Binding the McjB C-terminal domain-containing protein

The surface that the binder covered combined helices, strands and connecting loops, with hydrophobic patches, exposed backbone and several charged side chains. It belonged to a bacterial target, the microcin J25-processing protein McjB C-terminal domain-containing protein. All structures and binding outcomes described here were computed, not measured.

Target sequence: MDINKIRETATVFRNAIEVCAPSLGVIFKKFPSGACGEAVLLLGTYLIEQDLGEFQYMLGDYGARTDSNWSSHAWLQADNLVVDITADQFPEVNEKVVVQDYSKWHAKLNGKSLHIADYRILNTYTVSSLNGMYRKIIAVIKAQA

Starting binder, a 79-residue minibinder: MDYELLKKVAIPTNYEKEEKKNVKKAVKRLSERYGVEMELYDGTVFALIEGEPFPVPGFTEEELEEVLKNILKFVKERR

In silico complex, binder last:
């Protein structure tokens, strides 16, 4: 995998989301907070289409499940390479785009792979909704190229 | 509810503490109001309609309700 190209691509994608977040629907109104699941699926699909690799959709625990501050967190992972464009919603992370081999922070979340991060495998309603978001993000990327 | 099925279609939202409490209450109210089995499970609000789980994104009862109504309309129209 080309880590530098993946980082560049994830950075472009994160910036595009920030540009068009008001048009992506209510779940993105507080981006990067609250939209980790959608953002991960959208970016994972984009990385596949850019021929940069197939990433797993990871789901892990921020905090203990019995803690009132617990939240589920999603990110992309291929082998030990972590890609996360929403981790800066948490106080410990300052980087908007994390592209890191053997991320110590993500290891603490005890993530499990659910499936390949490709929204096109989901149900028809969910695919239609995410595809609308995806096309808006891609339009911004193309306009800024 | 089949939790292994839910995991396959999970799209988690990172709810803040107070939001999570309000969402849990909203999910109960919407489930009763529409006669639809619903649950907040591992950060995703799900609606189970005709045996199929649908993620229902949103931070407020109004936002969740709008999505739920769109899903119900979608299911009706595909029949």
């Amino acid at each position: 995998m080309d880590i530098n190209k993946i980082r560049e691509t994830a950075t472009v994608f994160r910036n595009a989301i920030e540009v068009c977040a008001p048009s992506l629907g209510v779940i993105f109104k507080k981006f990067p907070s609250g939209a980790c699941g959608e953002a991960v699926l959208l970016l994972g699909t984009y990385l596949i289409e850019q021929d940069l690799g197939e990433f797993q959709y990871m789901l892990g625990d921020y905090g203990a499940r019995t803690d009132s501050n617990w939240s589920s967190h999603a990110w992309l992972q291929a082998d030990n390479l972590v890609v996360d464009i929403t981790a800066d919603q948490f106080p410990e992370v300052n980087e908007k785009v994390v592209v890191q081999d053997y991320s110590k922070w993500h290891a603490k979340l005890n993530g499990k792979s659910l499936h390949i991060a490709d929204y096109r495998i989901l149900n028809t309603y969910t695919v239609s909704s995410l595809n609308g978001m995806y096309r808006k993000i891609i339009a911004v990327i193309k306009a800024q190229a | 509810m089949d939790y292994e099925l839910l995991k396959k279609v999970a799209i988690p939202t990172n709810y803040e503490k107070e939001e999570k409490k309000n969402v849990k209450k909203a999910v109960k109210r919407l489930s009763e109001r529409y006669g639809v089995e619903m649950e907040l499970y591992d950060g995703t609000v799900f609606a189970l309609i005709e045996g199929e789980p649908f993620p229902v994104p949103g931070f407020t009862e109004e936002e969740l309700e709008e999505v739920l109504k769109n899903i119900l309309k979608f299911v009706k129209e595909r029949r």

The binder laid the loop after its first helix across target G34, C36 and G37. Its F59 rested against target I27, K29 and K30, and its third helix covered target Y125. Each mutant was made from the working design, the best so far, and compared with it.

A first pass with Y3K + P12A + N14D predicted better binding. Binder D14 kept the hydrogen bond to target Q89 and traded one to the backbone of S72 for bonds to H73 and the backbone of G34 and A35. Backbone NH groups suit a carboxylate, which may explain the gain. Binder A12 held on to target G37 and added a backbone bond to Y57, which proline, lacking an NH, cannot donate. Binder position 3 had no steady contact either way. Though their effects were not separated, all three mutations entered the working design.

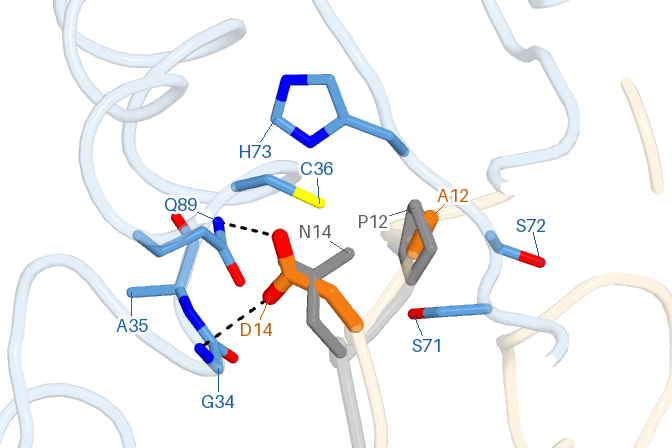
Binder N14D and P12A near target G34, A35, C36, H73 and Q89, with old side chains gray, new ones orange and target residues blue. Only one of the repeated predictions is pictured each time, with dashes for its possible hydrogen bonds; only those that persist from model to model count as bonds in the text.

For the K20R + D42E + F59N mutant, predicted binding strength fell sharply. Binder R20 lost its hydrogen bond to the backbone of target W70. The longer E42 kept the salt bridge to target R65 but lost L59 and S72. Binder N59 only grazed target I27, so a small amide apparently could not replace the ring's broad cover.

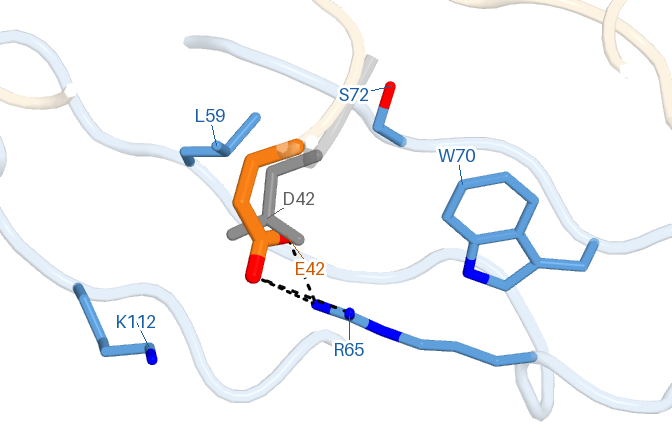
Binder D42E near target L59, R65 and S72.

As a result of V9Q + F59R + N70D, predicted affinity declined. In the binder, Q9 gained hydrogen bonds to target N123, and D70 gained one to Y125. However, R59 made only glancing contact, and binder E16 and E63 lost their salt bridges. A positive charge beside target K29 and K30 probably outweighed the new bonds.

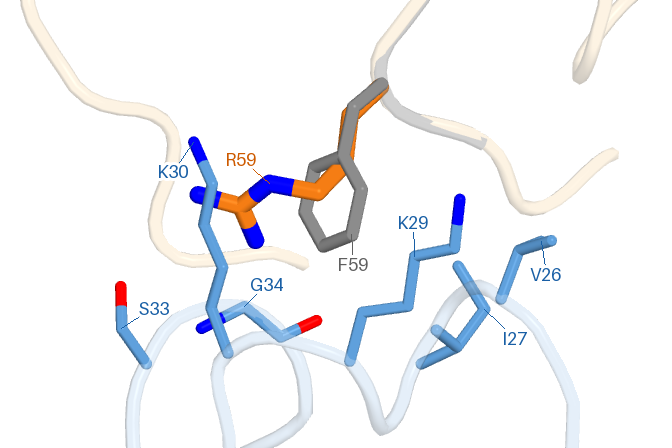
Binder F59R near target I27, K29 and K30.

A pass with A12L + P55L + F74Y predicted much weaker binding. Binder L12 reached target C36, L59, S72, H73 and A74, but its neighbour D14 lost bonds to target G34, A35 and H73. The added bulk may have displaced the loop. Binder position 55 remained marginal, and Y74 kept target Y125 but lost T124.

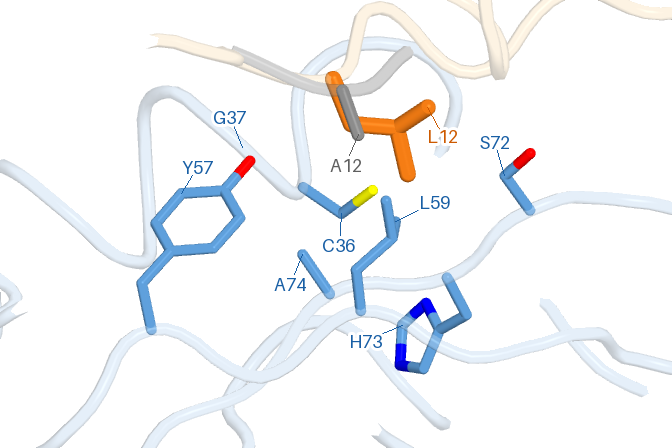
Binder A12L near target C36, L59, S72, H73 and A74.

For K8Q + E19K + F59Y, modelled binding weakened greatly. In the binder's second helix, K19 replaced a salt bridge to target K30 with a like charge, a plausible source of repulsion, and binder E16 lost its bridge too. Binder Q8 lost the backbone bond to target H115. The new Y59 hydrogen-bonded to target G34 but left I27, K29 and K30.

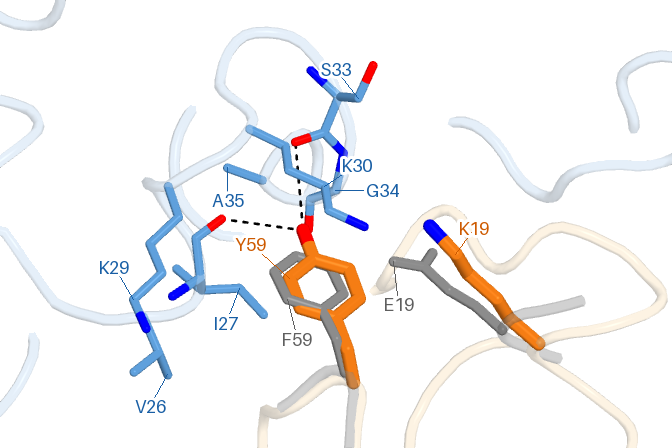
Binder F59Y and E19K near target I27, K30 and G34.

With A12W + E52D + V67I, much predicted affinity was lost. Binder W12 kept its backbone bonds and spread over target Y57, L59 and L114, while binder D14 lost its bond to target H73. As with leucine, extra bulk seemed to disturb the loop. Binder positions 52 and 67 had little contact before or after.

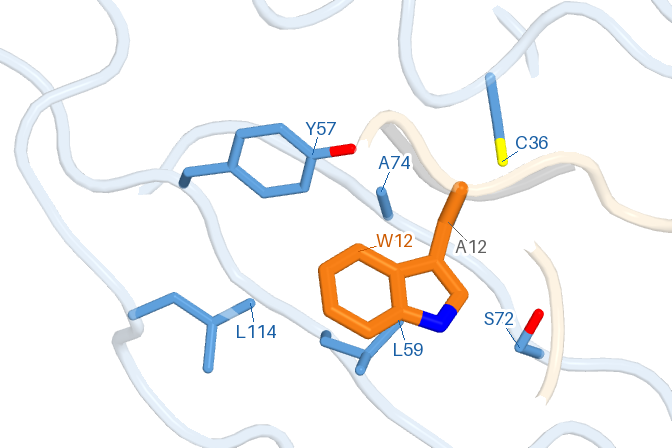
Binder A12W near target Y57, L59 and L114.

A pass with A10F + I11V + E19Q predicted far poorer binding. Binder F10 gained contact with target L59 and L114, and V11 still met G37, E38 and L41. Neutral Q19 could not form a salt bridge to target K30, and binder E16 lost its own. Those electrostatic losses may have outweighed the added packing.

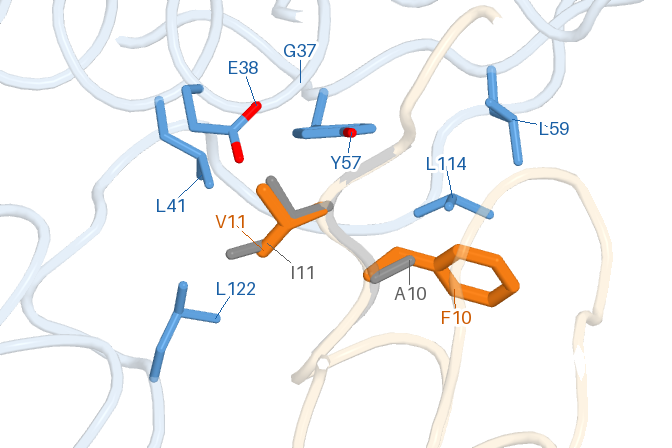
Binder I11V and A10F near target E38, L41, L59 and L114.

For E19W + D42Q + F54Y, predicted binding strength dropped steeply. Binder W19 no longer engaged target K30, and Q42 lost both the salt bridge to R65 and the backbone bond to S72. Binder Y54 kept the old contacts with target N123 and Y125, making the removed acids the likelier cause.

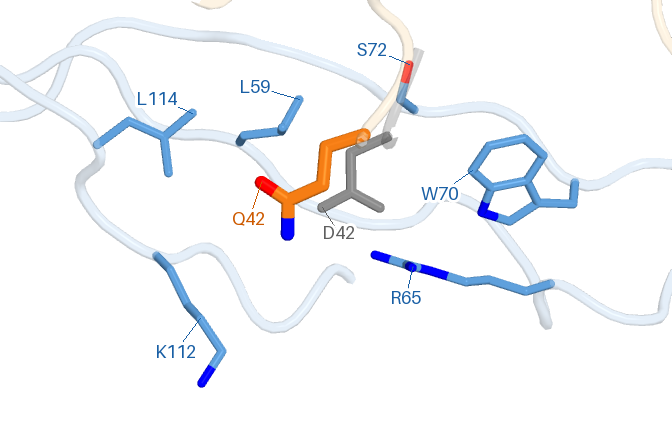
Binder D42Q near target L59, R65 and S72.

As a result of D14L + K20I + E63R, modelled affinity fell a long way. Binder L14 still lay against target G34 and C36, but a hydrocarbon side chain could not reproduce aspartate's hydrogen bonds. Binder I20 lost its bond to target W70, and R63 lost both V26 and the salt bridge to K29. Any of these polar losses could have mattered.

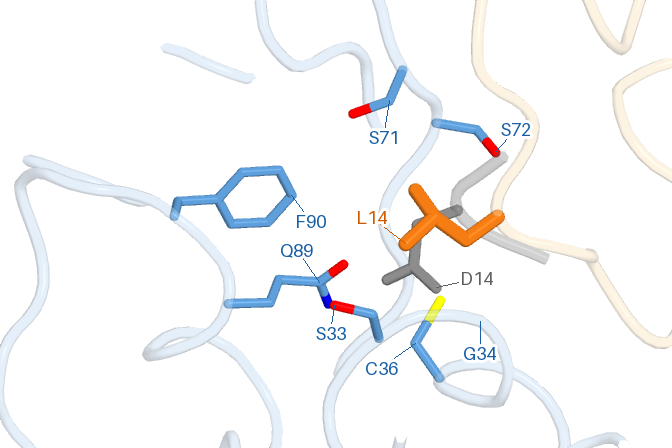
Binder D14L near target G34, C36 and Q89.

A pass with A12I + G58I + F59V predicted much worse binding. No reliable pose emerged, so new contacts could not be read. The mutations enlarged binder A12, which had bonded to target G37 and Y57, stiffened a loop glycine near target I27, and removed the ring beside K30.

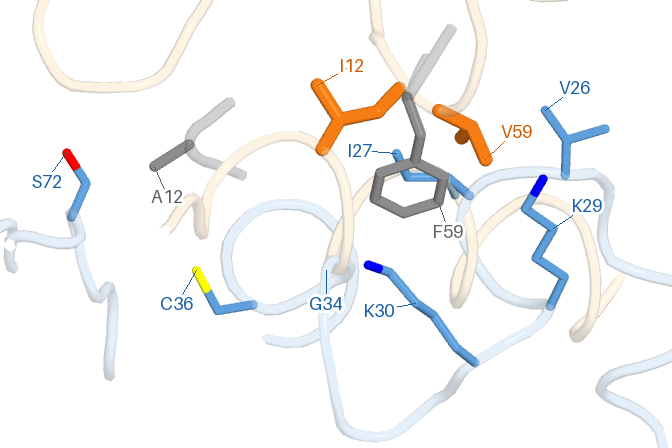
Binder A12I and F59V, laid onto the earlier design's pose, near target I27, K30 and C36.

For I11L + Y15N + F74I, expected binding strength shrank drastically, and the binder's placement was uncertain. Previously, binder I11 had rested against target G37, E38 and L41, Y15 had made a backbone bond to S71, and F74 had covered T124 and Y125. Which change did the harm remained unclear.

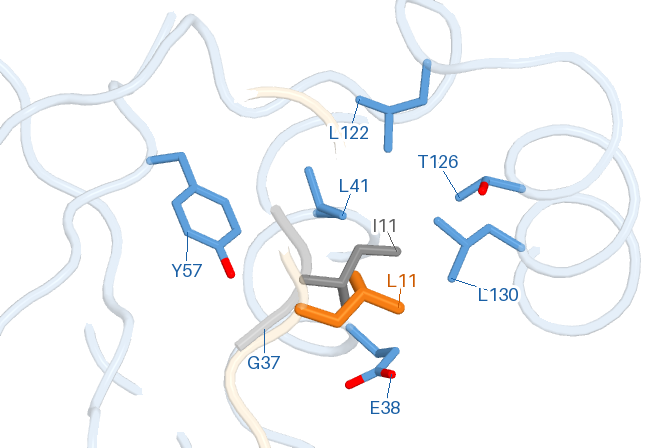
Binder I11L near target G37, E38 and L41.

With K7F + P55N + G58V, predicted affinity fell heavily, again without a trustworthy pose. Binder K7 had touched target L114, while P55 and G58 had only brushed the target. Proline and glycine often set backbone shape, so the damage may have been to the binder's own conformation.

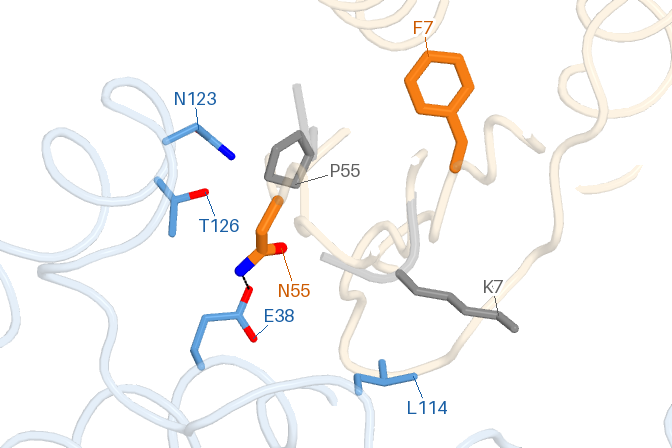
Binder P55N and K7F near target L114, N123 and T126.

A pass with I11H + D14H + G43L predicted a large loss of binding. Binder H11 retained only target E38, giving up G37 and hydrophobic L41. H14 left aspartate's partners for target S71, perhaps because the ring did not fit their niche. Binder L43 gained packing around target W70 but lost glycine's backbone bond to S72.

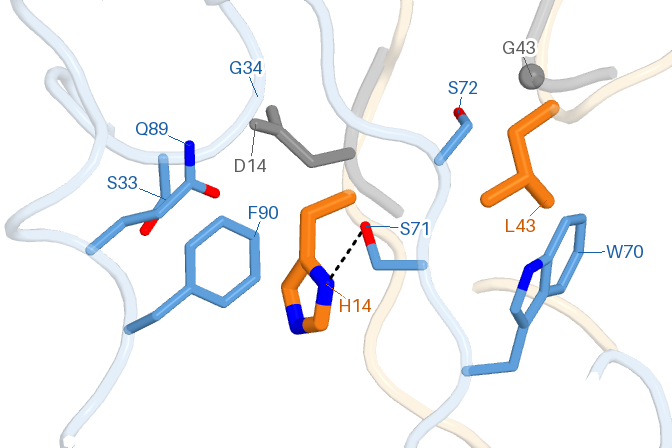
Binder D14H and G43L near target W70, S71, S72 and Q89.

For I11V + D14I + E63Q, computed binding weakened markedly. Binder V11 lost target G37. I14 made a backbone bond to target G34 but none to H73 or Q89, and Q63 kept V26 without the salt bridge to K29. Again, packing did not appear to replace the acids' polar contacts.

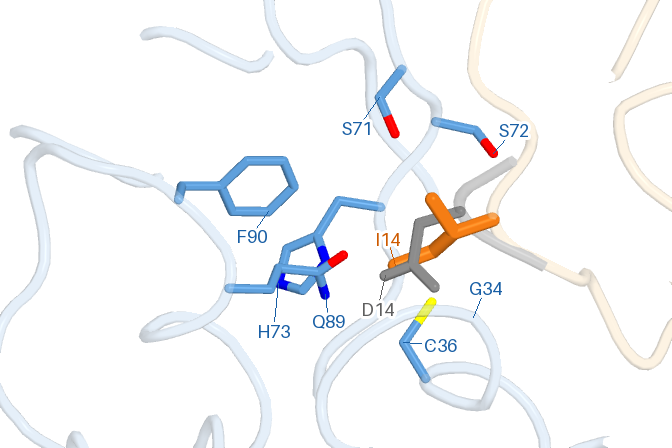
Binder D14I near target G34, C36, H73 and Q89.

As a result of E16D + F54Y + E63V, much modelled affinity was lost. Binder D16 kept its charge but no longer bridged to target K30, probably for lack of reach. V63 touched target V26 but could not pair with K29. Binder Y54 preserved its contacts, pointing suspicion toward the lost salt bridges.

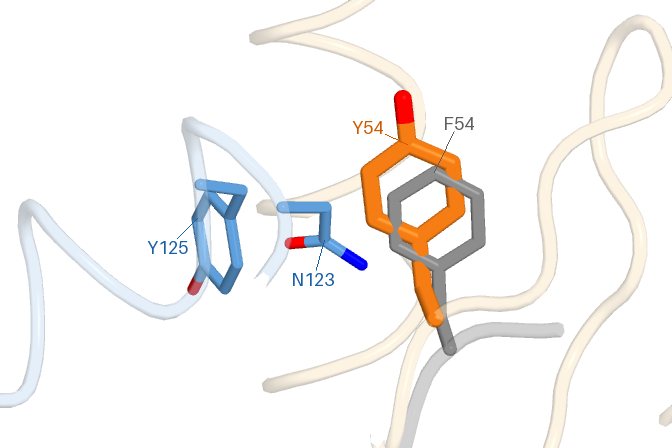
Binder F54Y near target N123 and Y125.

A pass with I11M + Y15V + E63D predicted far weaker binding. Binder M11 kept isoleucine's partners and reached target T126 and L130. However, V15 lost the backbone bond to target S71, and D63 lost the bridge to K29, suggesting that glutamate's length mattered here too.

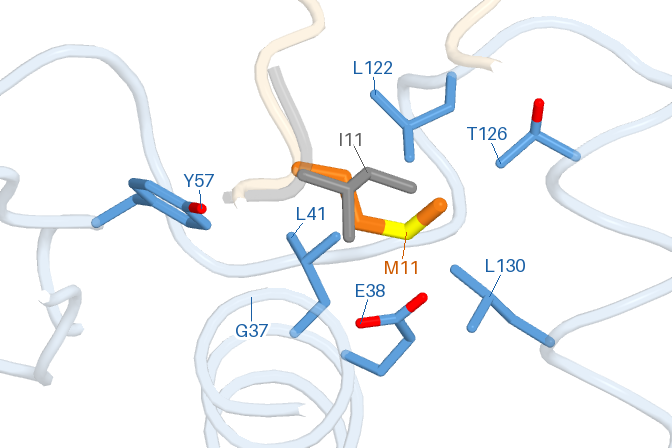
Binder I11M near target L41, T126 and L130.

For K20E + E52D + F59Y, predicted binding strength decreased. Binder Y59 kept phenylalanine's contacts and added a hydrogen bond to the backbone of target I27, while D52 had no steady contact. E20 could not donate lysine's bond to the backbone of target W70, and binder D14 lost its bond to target H73. These losses seemed more likely culprits than the tyrosine.

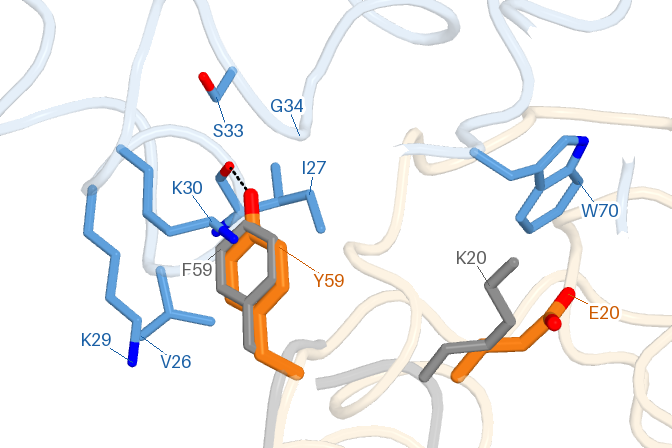
Binder F59Y and K20E near target I27, K30 and W70.

As a result of K7Y + V9Q + F59Y, predicted affinity rose. Binder Y7 kept target L114, added packing and a hydrogen bond with K112, and made a backbone bond to H115. Q9 stayed against target L122 while bonding to the side chain and backbone of N123. Y59 again combined ring packing with a bond to target I27. Each thus added polar contacts without sacrificing packing. V9Q and F59Y had also appeared in poorer mutants, so context evidently mattered, and no single mutation could be credited. All three joined the working design.

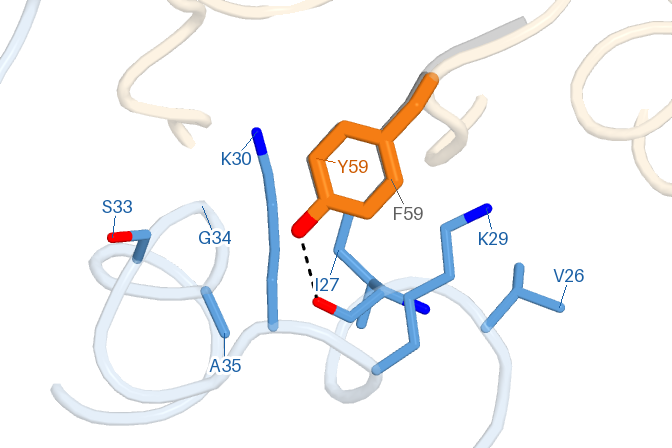
Binder F59Y near target I27, K29, K30 and G34.

A pass with Y15S + K17V + Y59E predicted much poorer binding, with no dependable pose. Binder Y15 had only skimmed target W70 and S71, K17 had hydrogen-bonded to S68, and Y59 had covered I27, K29 and K30. Losing the ring may have mattered, even though glutamate offered a charge complementary to those lysines.

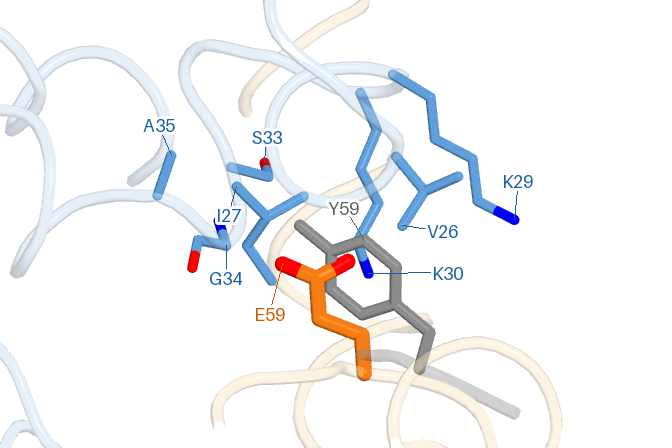
Binder Y59E, laid onto the earlier design's pose, near target I27, K29 and K30.

The best design overall carried Y3K + K7Y + V9Q + P12A + N14D + F59Y. It was predicted to bind far better than the start, with a confidently modelled interface.

Final binder: MDKELLYKQAIATDYEKEEKKNVKKAVKRLSERYGVEMELYDGTVFALIEGEPFPVPGYTEEELEEVLKNILKFVKERR

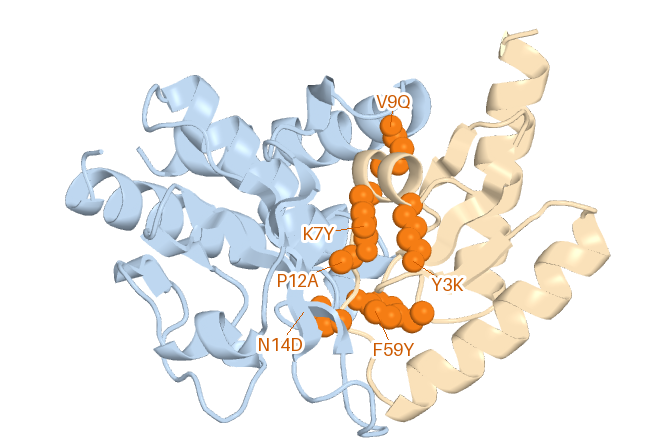
The whole final complex, with the target pale blue, the binder pale orange and side chains that differ from the start as orange spheres.

Because mutations came in groups, the lessons were inferences. The predictions favored a close-fitting binder loop, with I11 against target E38 and L41, a small residue at 12 bonding through its backbone to G37 and Y57, and aspartate at 14 among G34, H73 and Q89. They favored an aromatic ring at binder 59 over target I27, K29 and K30, and the best design kept F54 and F74 against target Y125. Its Y7 and Q9 supplied both packing and hydrogen bonds around target K112 and N123.

The predictions also favored acids of the proper length facing the target's basic residues: binder E16 and E19 for K30, E63 for K29, and D42 for R65. Binder K20 served as a donor to the backbone of target W70. The changes to avoid were bulk at binder 12, loss of aspartate at 14, branched residues in place of G58, non-aromatic residues at 59, and neutralizing, reversing or resizing the acids that formed salt bridges.